# Residue Swaps in a Nanobody Against a YcbK Family Protein

## The target and its site

The target was a YcbK family protein from Rhodobacterales; the sequence used may be one domain of it. The binder was a nanobody of 118 residues. Structures and outcomes alike were computed, not measured, so whether any of these designs really binds is unknown.

Target sequence: MISRRGFIGKVAAAAACSALSAIPALGADLDIPDPVRDNSRLDRLVPLIEPRLDLYNPHTRERKQVLFFGATGYNRAGIREINYLLRDWRQDEVVQMDVRLYWGLAAIRTAAMRDGLSGEIQVNSGFRSKATNDYLRSEGYGAAVNSFHLKGRAIDFVVKGGDVANVARYAQWLEIGGTGHYRGRFVHIDSGKPRVWFG

Starting nanobody sequence: QVKLEESGGGLVQAGGSLRLSCAASGRTSSILDMGWFRQTPGKERELVAAIILGTGNTHYADSVKGRFTISRDNAKSTVYLQMNSLKPEDTAVYYCAANLSGQPDWYWGPGTQVTVSS

Residues are numbered sequentially along each chain as shown, not by an antibody scheme.

The target's site combined a helical patch (Y135, L136, E139), strand residues (R61, R63, Q122, N124) and loops carrying H59, W89, R90, D92 and Y141. It therefore offered aromatic surface beside both positive and negative charge. In the starting model, the binder's I52 and H59 lay against the target's W89 and R90, its L32 against Y135 and E139, and its W106 against H59 and W89. Binder D33 formed a salt bridge with target R90, and binder E44 formed one with target R63. This nanobody was the first lead.

## P to N at position 104

The first candidate carried P to N at position 104, in CDR3. It scored far below the starting design, which remained the current lead. P104 had made a backbone hydrogen bond to the target's H59 and packed against its N124. The model of the variant was too uncertain for its contacts to be read. Losing proline's nonpolar ring for a polar side chain may have weakened this part of the loop.

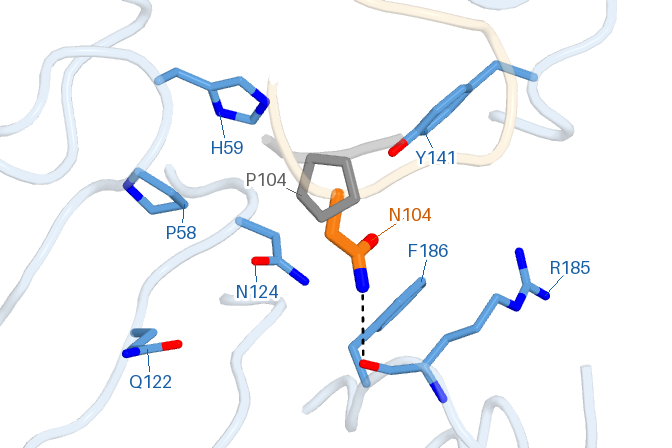
Close-up of P104N, with the old side chain in gray, the new one in orange and target residues, including H59 and N124, in blue. Here and below, any dashes link polar atoms that lie close in one sampled model; the discussion ignores those that don't recur across predictions.

## G to R at position 56

The next candidate carried G to R at position 56, in CDR2. It ranked level with the current lead and was not carried forward. Neither the glycine nor the arginine held a lasting contact with the target. The long, positively charged side chain probably stayed in solvent, where it had little to gain or lose.

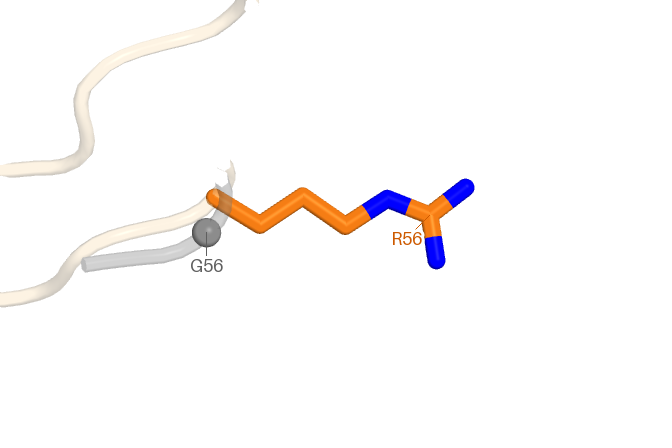
Close-up of G56R, where no target residue is close enough to be drawn.

## S to R at position 101

At position 101, in CDR3, S was changed to R. The score barely moved, and the starting design stayed the lead. The serine side chain had hydrogen-bonded to the backbone of the target's E139. Arginine kept that bond and also packed against E139 and Y141, while the binder's N99 gained a hydrogen bond to H59. These additions brought no predicted benefit, and the contacts do not show why.

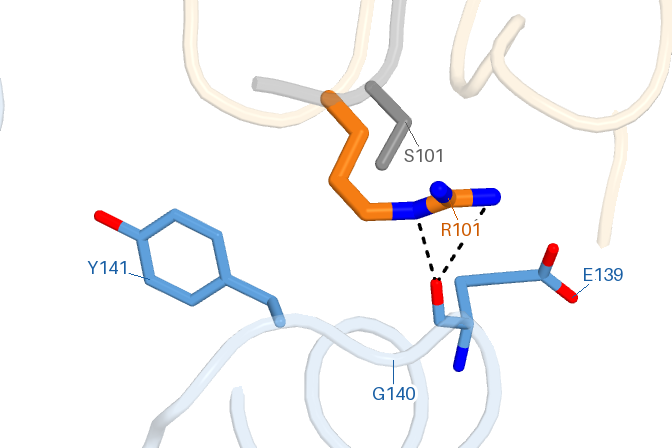
Close-up of S101R beside target residues E139, G140 and Y141.

## S to T at position 29

This candidate carried S to T at position 29, in CDR1. It was neither a better nor a poorer predicted binder than the lead, which was retained. Both side chains only grazed the target's E139. Elsewhere, the binder's N57 lost its hydrogen bond to Q91, with no visible cost. Threonine keeps serine's hydroxyl and adds one methyl group, so a small effect at the rim of the interface is plausible.

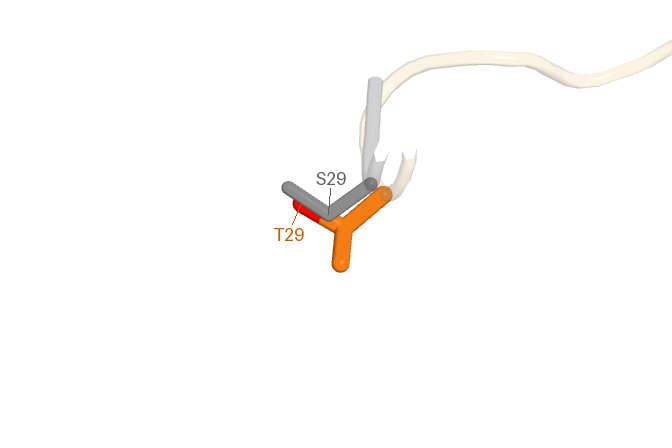
Close-up of S29T, where no target residue is close enough to be drawn.

## G to D at 54, T to V at 55 and N to Q at 99

Three swaps were made together: G to D at position 54 and T to V at position 55, both in CDR2, and N to Q at position 99 in CDR3. The candidate was far inferior by the score, and the lead did not change. G54 had made a backbone hydrogen bond to the target's Y135, T55 had lain near Q91, and N99 had sat close to H59, W89 and R90. The variant gave no dependable pose. The added bulk and charge at G54 may have contributed, but the three effects cannot be separated.

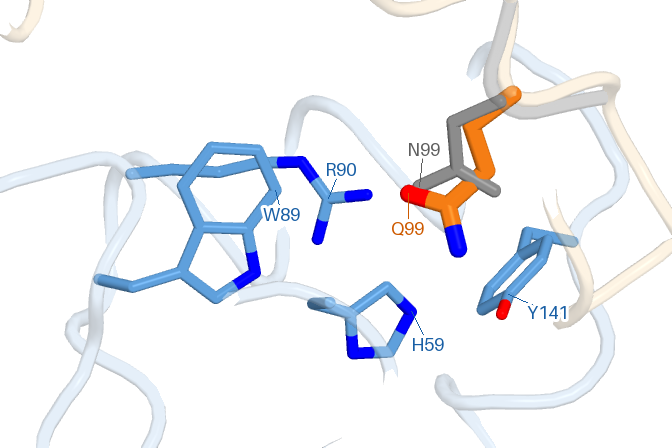
Close-up of N99Q, laid onto the earlier design's pose, near target residues H59, W89, R90 and Y141.

## L to I at position 32

Here L became I at position 32, in CDR1. The candidate ranked worse than the starting design, which was kept. Both residues made a backbone hydrogen bond to the target's Y135 and packed against Y135 and E139. The listed contacts therefore do not explain the drop. The two side chains are equally nonpolar but differ in shape, which might matter here.

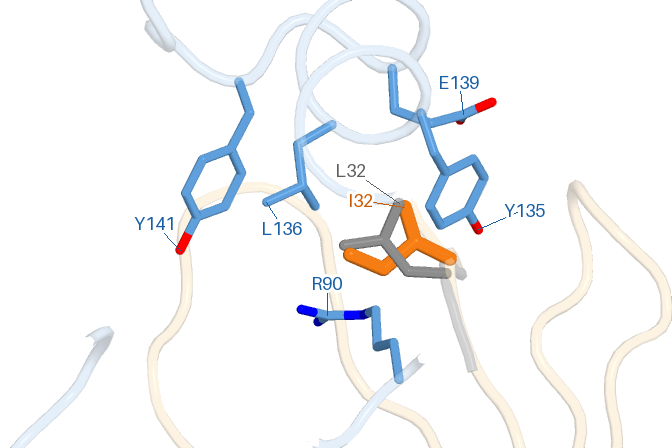
Close-up of L32I near target residues R90, Y135, L136, E139 and Y141.

## L to F at 100, S to Y at 101 and G to I at 102

This candidate changed three neighbors in CDR3: L to F at position 100, S to Y at position 101 and G to I at position 102. It scored far below the lead, which stood. L100 had made no steady contact, S101 had hydrogen-bonded to the backbone of the target's E139, and G102 had lain near Y141 and R185. No reliable placement emerged for the variant. Three larger side chains in a row may have crowded the loop, though none can be blamed individually.

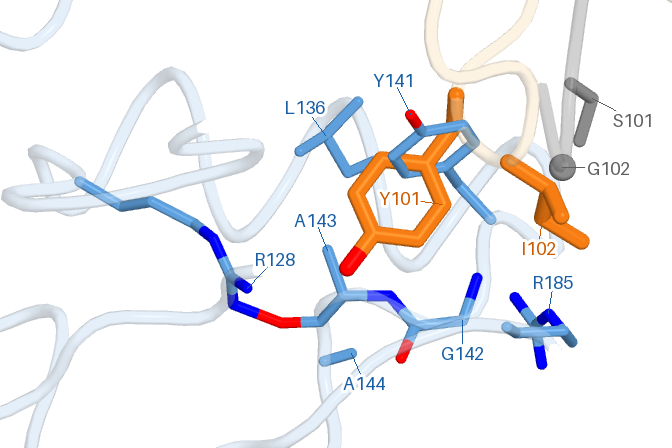
Close-up of S101Y and G102I, laid onto the earlier design's pose, near target residues including L136, Y141 and R185.

## S to V at position 101

Position 101 was then changed alone, from S to V. This candidate was superior by the score and became the current lead. Valine gave up serine's hydrogen bond to the backbone of E139 and only skimmed that residue, while N99 gained a hydrogen bond to the target's H59. The same N99 bond had appeared with R101 without benefit, so it is not a sufficient explanation. A small nonpolar side chain may simply suit this spot better than a polar one.

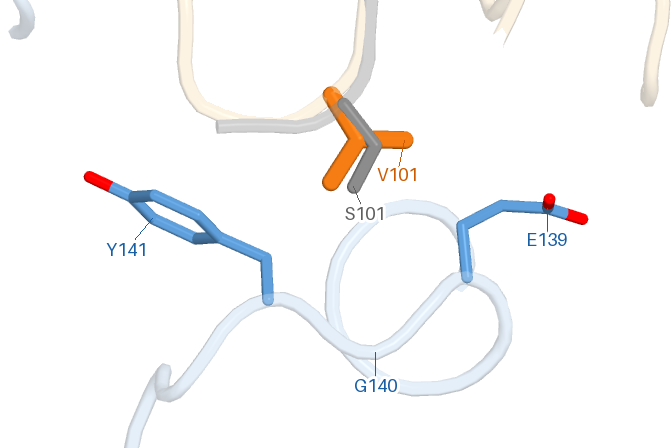
Close-up of S101V beside target residues E139, G140 and Y141.

## H to Q at position 59

With V101 in place, H was changed to Q at position 59, in CDR2. The result was a poorer predicted binder, and the V101 design remained the lead. H59 had packed against the target's W89 and R90 and hydrogen-bonded to both backbones. Glutamine kept only the bond to the backbone of R90. The loss of an aromatic ring beside W89 probably contributed.

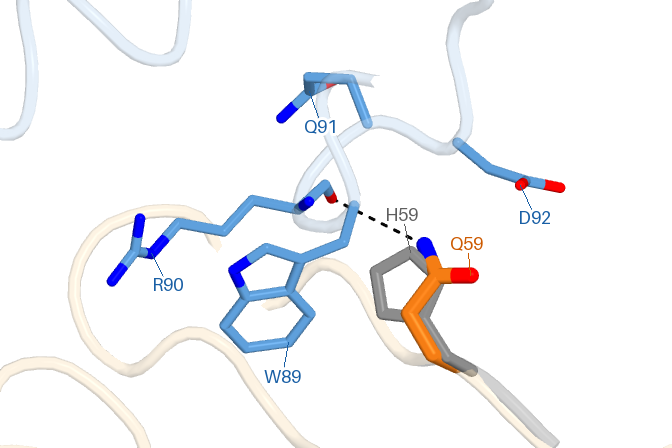
Close-up of H59Q near target residues W89, R90, Q91 and D92.

## L to R at position 53

L to R at position 53, in CDR2, was tried next on the same lead. It ranked worse and was set aside. L53 had only brushed the target's Y135, whereas arginine formed a salt bridge with E139. D33 gained a hydrogen bond to Y135 but no longer packed against R90, and G54 lost its backbone hydrogen bond to Y135. The new charge pairing apparently did not repay those losses.

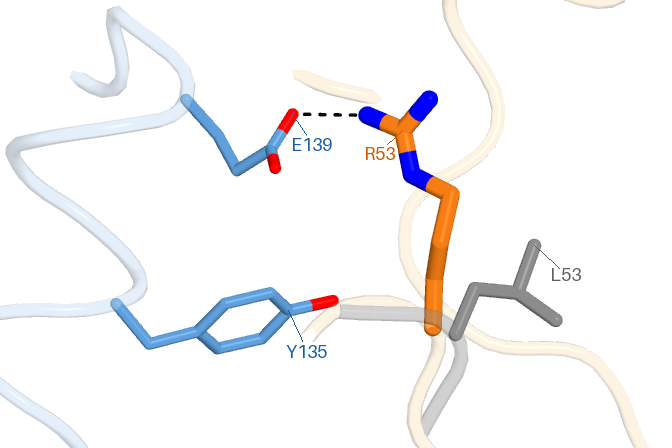
Close-up of L53R near target residues Y135 and E139.

## L to F at position 53

The same position was also changed from L to F. This candidate was far inferior by the score, leaving the V101 design in the lead. Its pose could not be trusted, so the fate of the light contact with Y135 is unknown. Phenylalanine's bulkier aromatic ring may not have fitted here, even with an aromatic neighbor on the target.

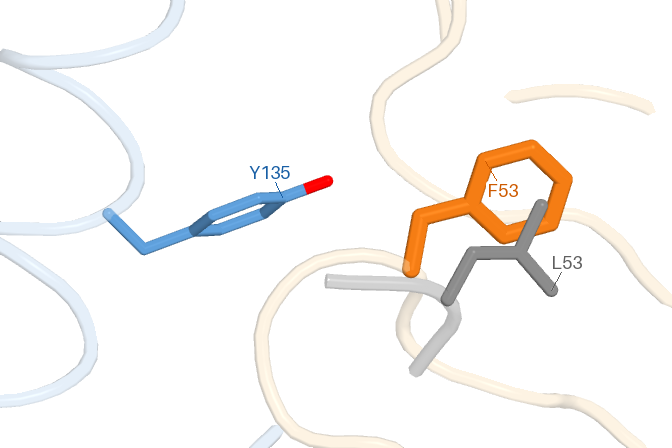
Close-up of L53F near target residue Y135.

## I to D at position 52

At position 52, in CDR2, I was changed to D. The candidate scored far below the lead, which was retained. I52 had packed against the target's W89, R90 and Y135; with aspartate, the interface could not be modelled with confidence. A charged side chain is poorly suited to aromatic surface, and the nearby positive charge of R90 evidently did not compensate.

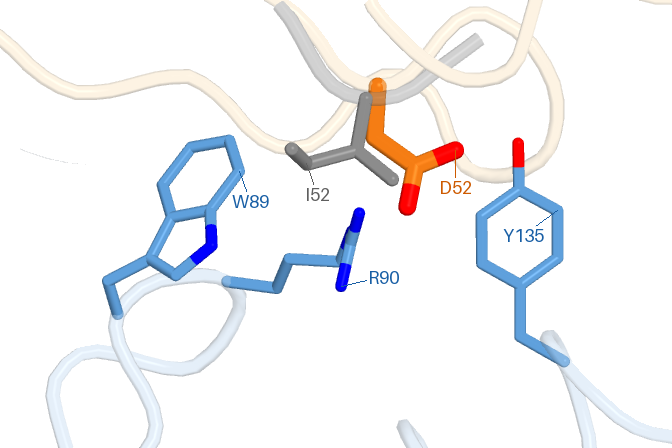
Close-up of I52D, laid onto the earlier design's pose, near target residues W89, R90 and Y135.

## I to M at position 52

Position 52 was next changed from I to M. This was a better predicted binder, and it replaced the V101 design as the current lead. M52 still packed against the target's R90 and Y135 but not W89, which was now covered by the binder's L47 and A50. D33 exchanged its packing on W89 and R90 for a hydrogen bond to Y135, and G54 lost its backbone bond to that residue. Methionine's long, flexible, nonpolar side chain may have allowed this rearrangement.

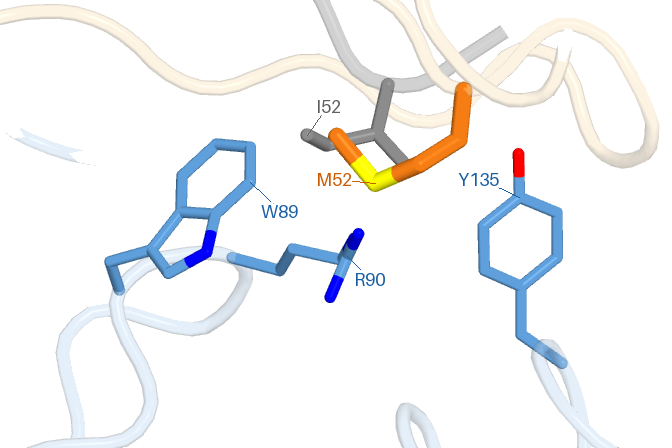
Close-up of I52M near target residues W89, R90 and Y135.

## L to I at 32, N to G at 99 and W to N at 106

Three swaps were combined on the M52 lead: L to I at position 32, N to G at position 99 and W to N at position 106. The candidate ranked far worse, and the lead was unchanged. L32 had packed against the target's Y135, L136 and E139, N99 had lain near H59 and R90, and W106 had covered H59 and W89 while hydrogen-bonding to the backbone of H59. The variant's own contacts could not be resolved. Removing the large aromatic W106 is a likely contributor, but the set does not isolate it.

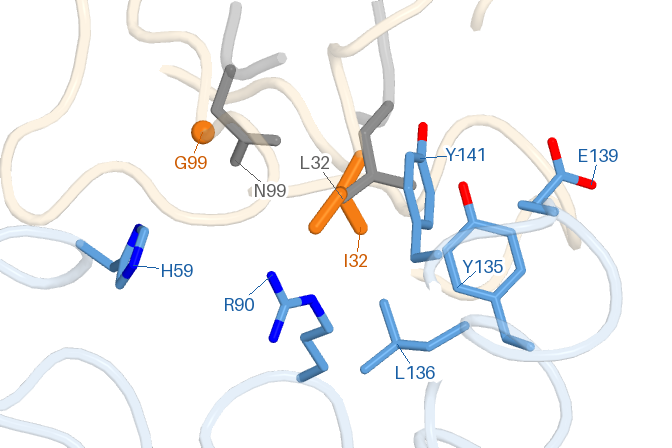
Close-up of L32I and N99G near target residues including H59, R90, Y135 and E139.

## L to R at 53, N to G at 57 and H to Q at 59

The last candidate joined three CDR2 swaps on the M52 lead: L to R at position 53, N to G at position 57 and H to Q at position 59. It scored above that lead and replaced it. R53 kept the backbone hydrogen bond to the target's Y135 and added a salt bridge with E139. Position 57 made no steady contact before or after. Q59 lost H59's contacts with W89 and packed against D92 instead, and T55 no longer packed on Y135. Both L53R and H59Q had ranked worse singly when position 52 was I, so their effect may depend on M52 or on each other; the gain belongs to the set.

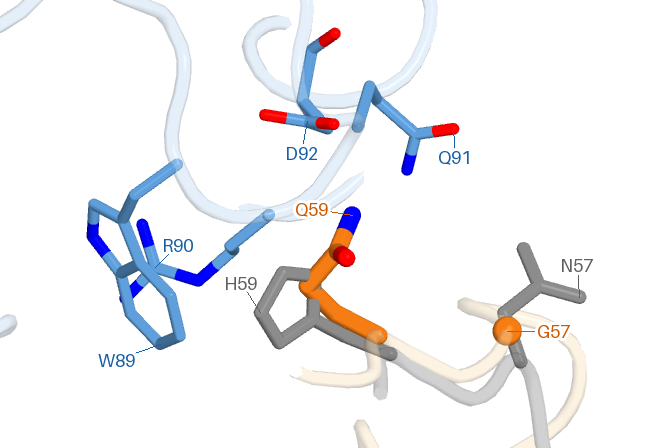
Close-up of H59Q and N57G near target residues W89, R90, Q91 and D92.

## The final design

This last candidate was the best design overall, and its predicted binding ranked far better than that of the starting nanobody. It carried five changes: I52M, L53R, N57G, H59Q and S101V.

Final nanobody sequence: QVKLEESGGGLVQAGGSLRLSCAASGRTSSILDMGWFRQTPGKERELVAAIMRGTGGTQYADSVKGRFTISRDNAKSTVYLQMNSLKPEDTAVYYCAANLVGQPDWYWGPGTQVTVSS

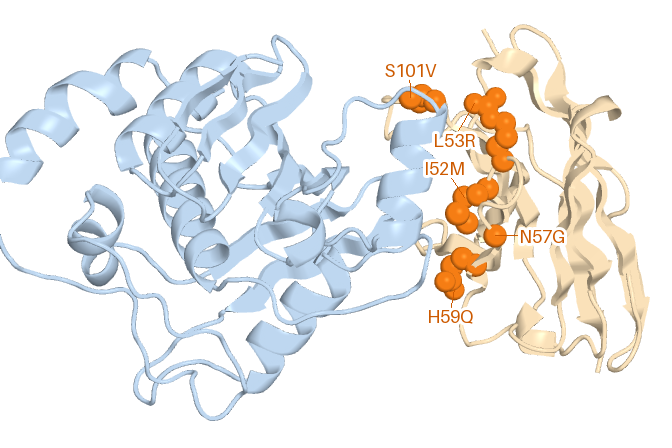
The whole final complex, with the target in pale blue, the binder in pale orange and the side chains that differ from the start as orange spheres.

## What this target wants from a binder

The predictions favor a nonpolar side chain at position 52, facing the target's R90 and Y135: M ranked above I, and D fared very badly. They favor L over I at position 32, beside Y135 and E139. At position 101, near E139 and Y141, small nonpolar V was preferred to S, while R gave no gain over S.

Charge appears useful where it meets its opposite. In the final model, D33 pairs with the target's R90, E44 with R61 and R63, and K65 with D92, though none of these binder residues was varied. R53 pairs with E139, but arginine there helped only in the combined change on the M52 design; F at position 53 is best avoided. Q59 likewise succeeded only in that combination. D62 lies close to the like-charged D92, a possible weakness that was never tested.

In CDR3, P104 is worth keeping, since N was strongly disfavored there. W106, which covers H59 and W89, also looks valuable, though it was replaced only alongside other residues. The predictions give reason for caution with bulky changes across positions 100 to 102 and with the combined changes at 54, 55 and 99, without showing which residue did the harm.